Designing a minibinder for the P/Homo B domain of leupeptin-inactivating enzyme 1

How does a small protein grip a surface made largely of charges, polar side chains and exposed backbone, all of which water already satisfies? That is the problem at this site on the P/Homo B domain of Streptomyces exfoliatus leupeptin-inactivating enzyme 1. All structures and outcomes here are computed rather than measured, with each effect judged by comparing how predicted interfaces score.

Target sequence: VPPGQSFENTADVNVPDSPAAAVSSPITVSGVTGNAPATTKVDVNIVHTYRGDLVVDLVAPDGTVYNLHNRSGGSADNLVQTYTVNASSEVANGVWNLRVKDTAAQDVGYINSWKITF

Starting binder, 89 residues: RSENPSLFIQYPVGASEEEIKERIEKMKKDAKEMKDPKEKKAFMELVDKMLKSDESPDVVAKENGFDVEVTEVQNGKQPMININITLRQ

Predicted structure:
């Protein structure tokens, strides 16, 4: 039984072409005492044909937004990245969302999976 | 898709020079993975200059002809510096 407190969503969530609203992939966190640590890790796996058009946020259970990716990488495919997030002001238990928006037309993709680790 | 490619770097307000360099190294990955050779060359050259400079990434980018947007945002209670660097074509 692992000592870490990791929570993962492996369901695909379609990221539609612009102009479309951002999409969200939820993770329900339970059994964690107190607040998220300053060292909260978020592992993101997004399949996409133009990662430079993506905006990716982590949304805490209280609605607070942590921007992770903001239109970087131009013509590169996919976003596969680990982020360290100081989420220490957030109660850990609750529903966290990875929120992804494609800001330009032509390219499509989907959230393949993501993981949050406390 | 956007007509002008960008790189993005983010670090906390007050970050050490070492932490900023680590964030520049991560931004280098984005440049290396660009498929358009002209974009890749321009951004790779910029990142190499940033790594060798004592100046902040926004200053280096502006001095080298890129469009630069600097904002301060709050990630929770942590103020962050967000820098977007755009190559005009």

Substitutions are always in the binder, and each trial is built on and compared with the best design so far.

1. Q: What does p.Ser6Tyr + p.Lys29Met do to the starting design? A: It ranks worse and is dropped. On the binder's first strand, Tyr6 keeps serine's backbone hydrogen bond to target Gly73. In the first helix, methionine cannot replace lysine's hydrogen bond to the backbone of target Val80, a plausible cost, though neither substitution is tested alone.

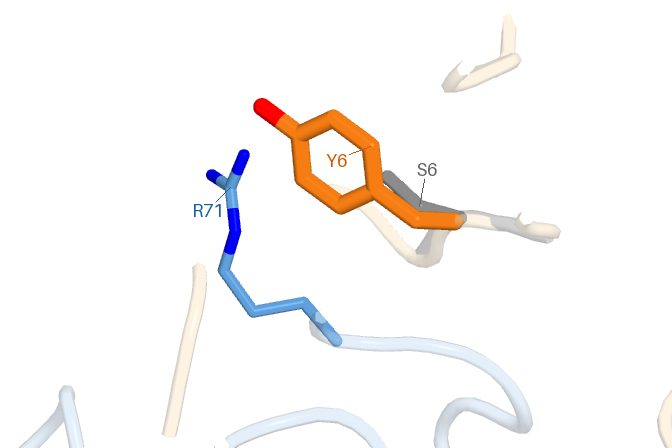
The p.Ser6Tyr site with target Arg71; close-ups show the old side chain in gray, the new in orange and target residues in blue. In every panel, a dashed line is a polar contact in that particular model; the text counts only contacts that most of the models share.

2. Q: How does p.Lys26Ile + p.Gln74Met fare? A: It ranks better and is carried forward. Position 26, in the first helix, only grazes target Gln81 before and after, as does position 74, on the second strand, at target Val65. Binder Lys29 gains a hydrogen bond to target Gln81 while binder Gln10 loses its bond to target Asn67, so the contacts offer no clear explanation.

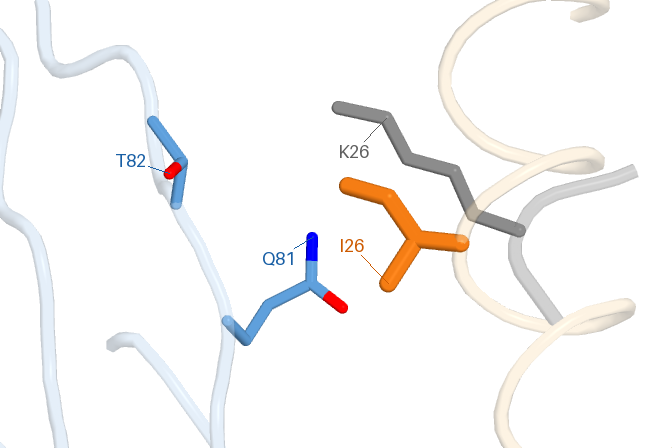
The p.Lys26Ile site with target Gln81 and Thr82.

3. Q: What follows from p.Met34Tyr? A: The modelled interaction gets much weaker, so methionine stays. This loop residue rests against target Gly73, and tyrosine adds packing and a hydrogen bond at target Gly74. However, binder Lys29 loses its bonds to target Val80 and Gln81, suggesting that the ring fits only by disturbing the neighbouring helix.

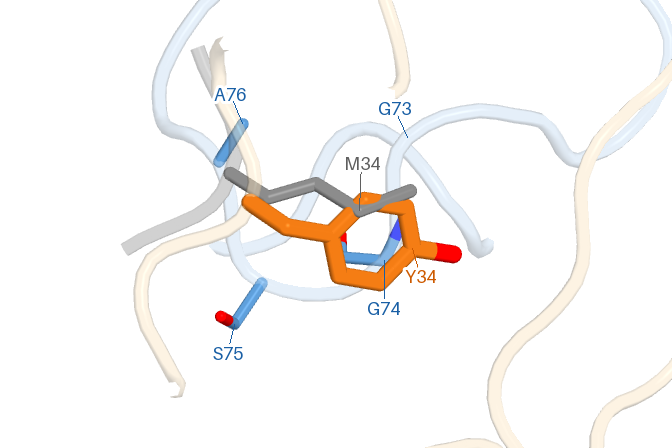
The p.Met34Tyr site with target Gly73, Gly74, Ser75 and Ala76.

4. Q: Where does p.Glu3Lys + p.Ile24Leu + p.Asp36Lys + p.Val60Ile rank? A: It is superior by the score, and all four are kept. Loop position 3 and helical positions 24 and 60 have no lasting target contact either way. Loop position 36 gives up its backbone hydrogen bond to target Ser75, while binder Gln10 regains its bond to target Asn67. The source of the gain is unclear.

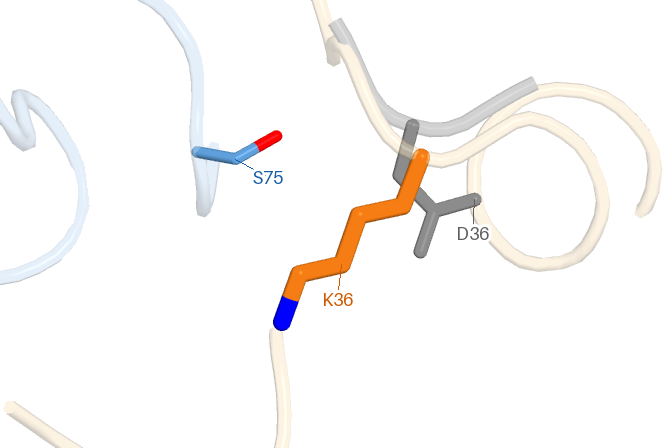
The p.Asp36Lys site with target Ser75.

5. Q: What is the effect of p.Asp30Glu + p.Glu33Phe + p.Lys35Gln + p.Lys77Thr? A: The design ranks far worse and is discarded. First-helix positions 30 and 33 lose their salt bridges to target Arg51, even though Glu30 keeps its charge. In the loops, position 35 trades its salt bridge with target Asp77 for a hydrogen bond, and position 77 nearly loses touch with target Ser89. Broken charge pairs are the likely cause.

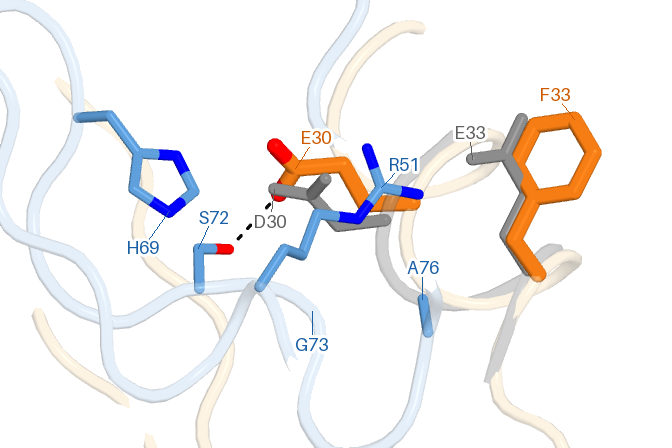
The p.Asp30Glu + p.Glu33Phe sites with target Arg51, His69, Ser72, Gly73 and Ala76.

6. Q: How does p.Ser2Pro + p.Phe8Trp + p.Lys36Asp + p.Ile60Val compare? A: It is inferior by the score and is not kept. Proline, lacking a hydroxyl and a backbone NH, loses the N-terminal loop serine's hydrogen bonds to target Asp53. That may outweigh the wider reach of first-strand Trp8, onto target Asn67 and Leu68, and the restored bond from binder Asp36 to target Ser75. Position 60 remains out of contact.

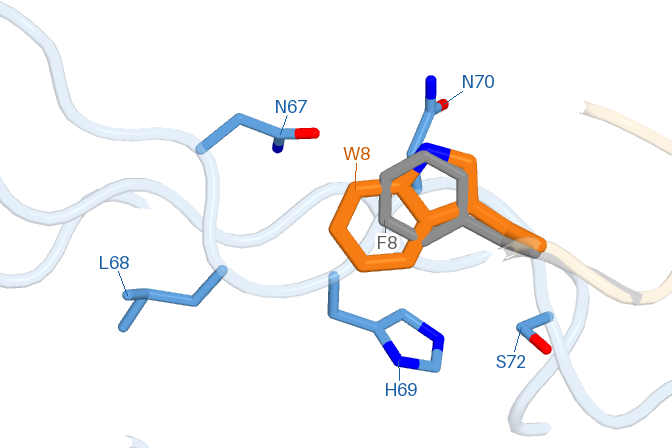
The p.Phe8Trp site with target Asn67, Leu68, His69, Asn70 and Ser72.

7. Q: What happens with p.Arg1Pro + p.Gln10Met? A: The ranking is essentially unchanged, and the pair is not adopted. Proline keeps the terminal arginine's contact with target Tyr50 but loses those with target Ala105, Gln106 and Asp107, salt bridge included. Binder Met10 leans on target Asn67 instead of hydrogen bonding to it. New bonds elsewhere, such as binder Ser2 to target Arg71, may compensate.

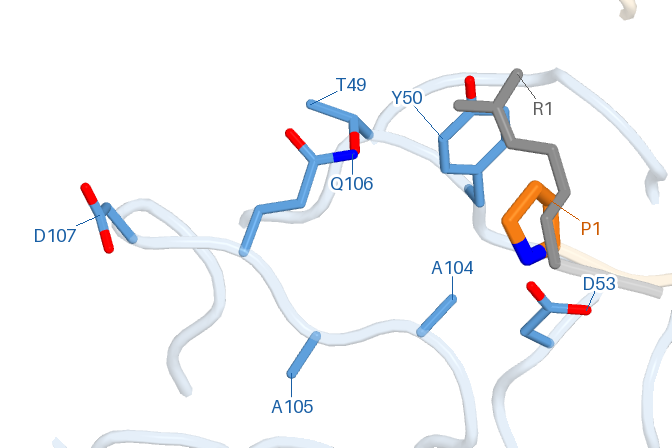
The p.Arg1Pro site with target residues including Tyr50, Ala105, Gln106 and Asp107.

8. Q: How does p.Ser6Asp + p.Met34His + p.Lys36Asn + p.Gly76Tyr fare? A: It ranks far worse and is set aside. Previously, binder Ser6 and Met34 met target Gly73, binder Lys36 brushed target Ser75, and the binder's loop Gly76 skimmed the target strand around Val65. Now the binder cannot be placed reliably. A ring replacing glycine might crowd that strand, but no contacts are available to confirm it.

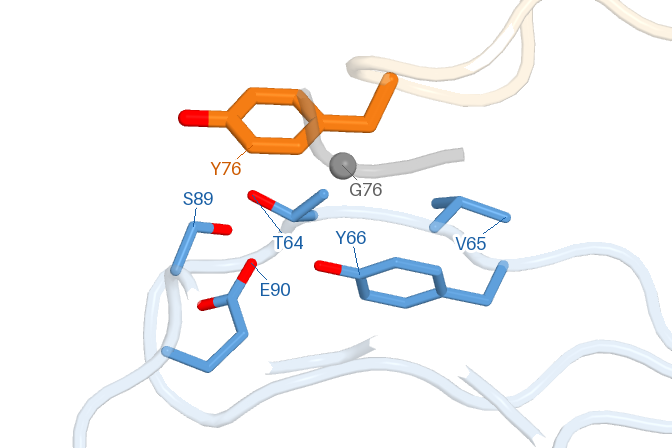
The p.Gly76Tyr site with target Thr64, Val65, Tyr66, Ser89 and Glu90.

9. Q: What does p.Glu33Phe do alone? A: The modelled interaction becomes far weaker, and glutamate stays. Phenylalanine still lies against target Arg51 but cannot form the salt bridge, and binder Gln10 and Lys29 lose their bonds to the target backbone. This helix position therefore appears to need charge as well as packing.

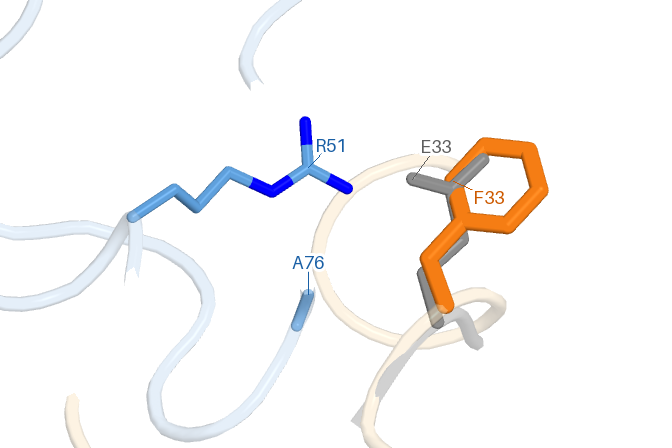
The p.Glu33Phe site with target Arg51 and Ala76.

10. Q: Where does p.Ser2Ile rank? A: It ranks worse, so serine remains. Like proline, isoleucine forfeits the hydrogen bonds to target Asp53. Binder Lys3 forms a salt bridge with that aspartate instead, as in trial 6, yet this seems a poor replacement for a small hydroxyl donor.

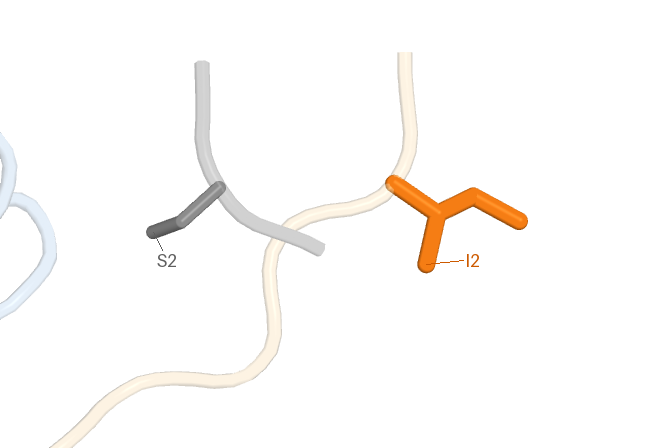
The p.Ser2Ile site, with the old binder overlaid on the new pose and no target residue near enough to draw.

11. Q: What follows from p.Asp30Tyr + p.Lys35Leu + p.Gly76Phe + p.Gln78Leu? A: The result is far inferior by the score and is dropped. The prediction settles on no dependable arrangement, so new contacts cannot be read. The substitutions remove charges paired with target Arg51 and Asp77, enlarge the loop glycine, and replace a third-strand glutamine that grazed target Asn86. Any of these could contribute.

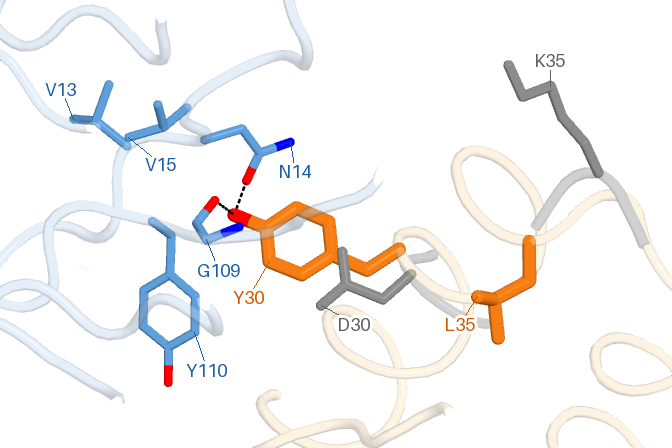
The p.Asp30Tyr + p.Lys35Leu sites, with the old binder overlaid on the new pose, and target Val13, Asn14, Val15, Gly109 and Tyr110.

12. Q: How does p.Gln10Thr + p.Asp30Val compare? A: It ranks far worse, and neither is kept. Valine touches target Arg51 but lacks aspartate's salt bridge to it and hydrogen bond to target Ser72. The shorter threonine no longer reaches target Asn67. Since that bond is lost without net harm in trials 2 and 7, position 30 is the likelier cause.

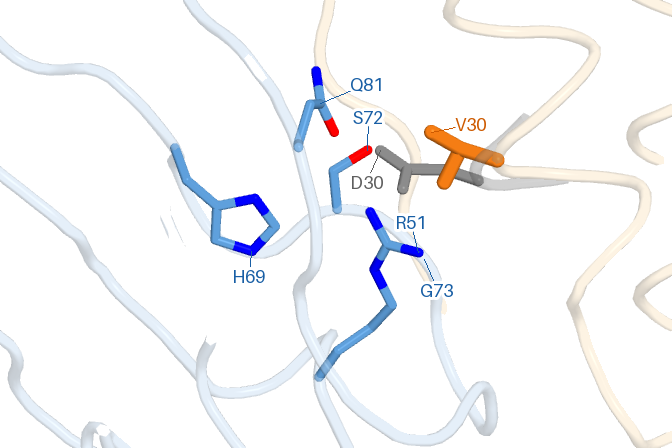
The p.Asp30Val site with target Arg51, His69, Ser72, Gly73 and Gln81.

13. Q: What is the effect of p.Asp30Gln + p.Asn75Met? A: The modelled interaction gets weaker, and the best design so far stands. Glutamine hydrogen bonds to target Ser72 and Gln81 but, being neutral, makes no salt bridge with target Arg51. On the binder's second strand, Met75 still contacts target Tyr66 but loses asparagine's bond to the backbone of target Asn67. Either loss may matter.

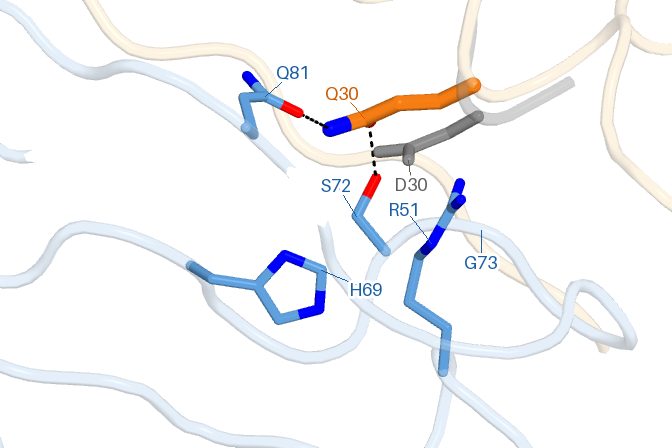
The p.Asp30Gln site with target Arg51, His69, Ser72, Gly73 and Gln81.

14. Q: What happens with p.Met74Glu? A: The design ranks slightly better and is carried forward. Methionine brushed target Val65, whereas glutamate has no persistent contact. Nearby, binder Gly76 gains a backbone hydrogen bond with target Val65 and binder Lys77 a salt bridge with target Asp62, while other contacts lapse. The small benefit is probably indirect, through a shift of this loop.

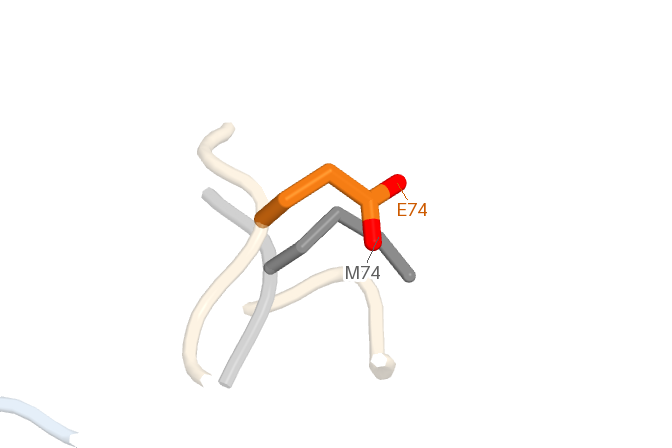
The p.Met74Glu site, with no target residue near enough to draw.

15. Q: How does p.Ser6Asn + p.Gln78Trp fare? A: It is about level by the score and is not adopted. Asparagine keeps the backbone bond to target Gly73 and also bonds to the backbone of target Arg71. Tryptophan turns a glancing contact with target Asn86 into packing and a hydrogen bond. Binder Asn84 loses its bond to target Asn70, which may offset these additions.

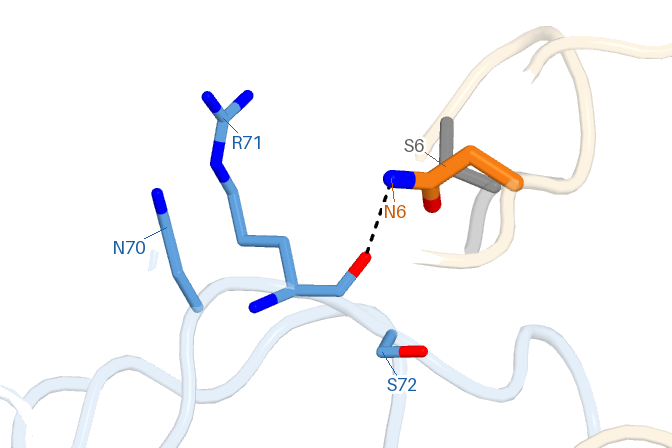
The p.Ser6Asn site with target Asn70, Arg71 and Ser72.

The overall best design comes from trial 14 and carries p.Glu3Lys + p.Ile24Leu + p.Lys26Ile + p.Asp36Lys + p.Val60Ile + p.Gln74Glu. It ranks far better than the start, and its interface is predicted with confidence.

Final sequence: RSKNPSLFIQYPVGASEEEIKERLEIMKKDAKEMKKPKEKKAFMELVDKMLKSDESPDVIAKENGFDVEVTEVENGKQPMININITLRQ

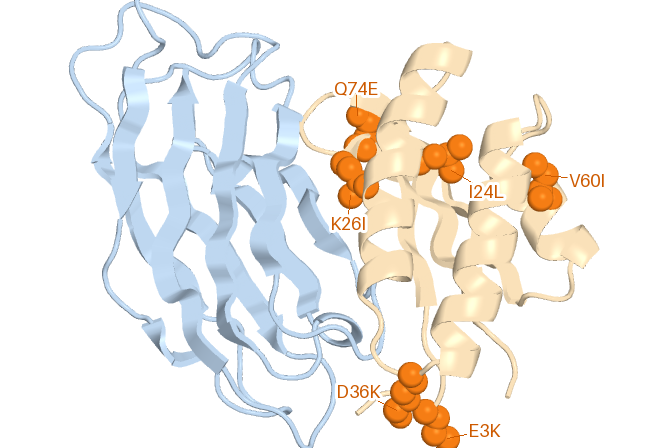
The whole final complex, with the target pale blue, the binder pale orange and side chains that differ from the start as orange spheres.

What does this target want from a binder? The predictions favor acidic side chains at binder positions 30 and 33, facing target Arg51. The evidence for Glu33 comes from a lone substitution; Asp30 is only replaced alongside other changes, but every such design ranks lower, even with glutamate. They also favor serine at position 2 for target Asp53, and flexible methionine over tyrosine at position 34 beside target Gly73.

Less directly, they support keeping binder Lys29 as a donor to target Val80, binder Lys35 as the partner of target Asp77, and the binder's polar Asn75 and small Gly76 along the target strand from Val65 to Asn67. Binder position 6 contributes through its backbone, and position 8 supplies an aromatic ring against target Asn70 and Ser72.

The predicted gains come from substitutions at the rim of the interface or away from it, with this polar core intact. The predictions disfavor exchanging the core's charges and hydrogen bond donors for hydrophobic bulk, and designs with rings at binder position 34 or 76, even where a larger side chain touches more of the target.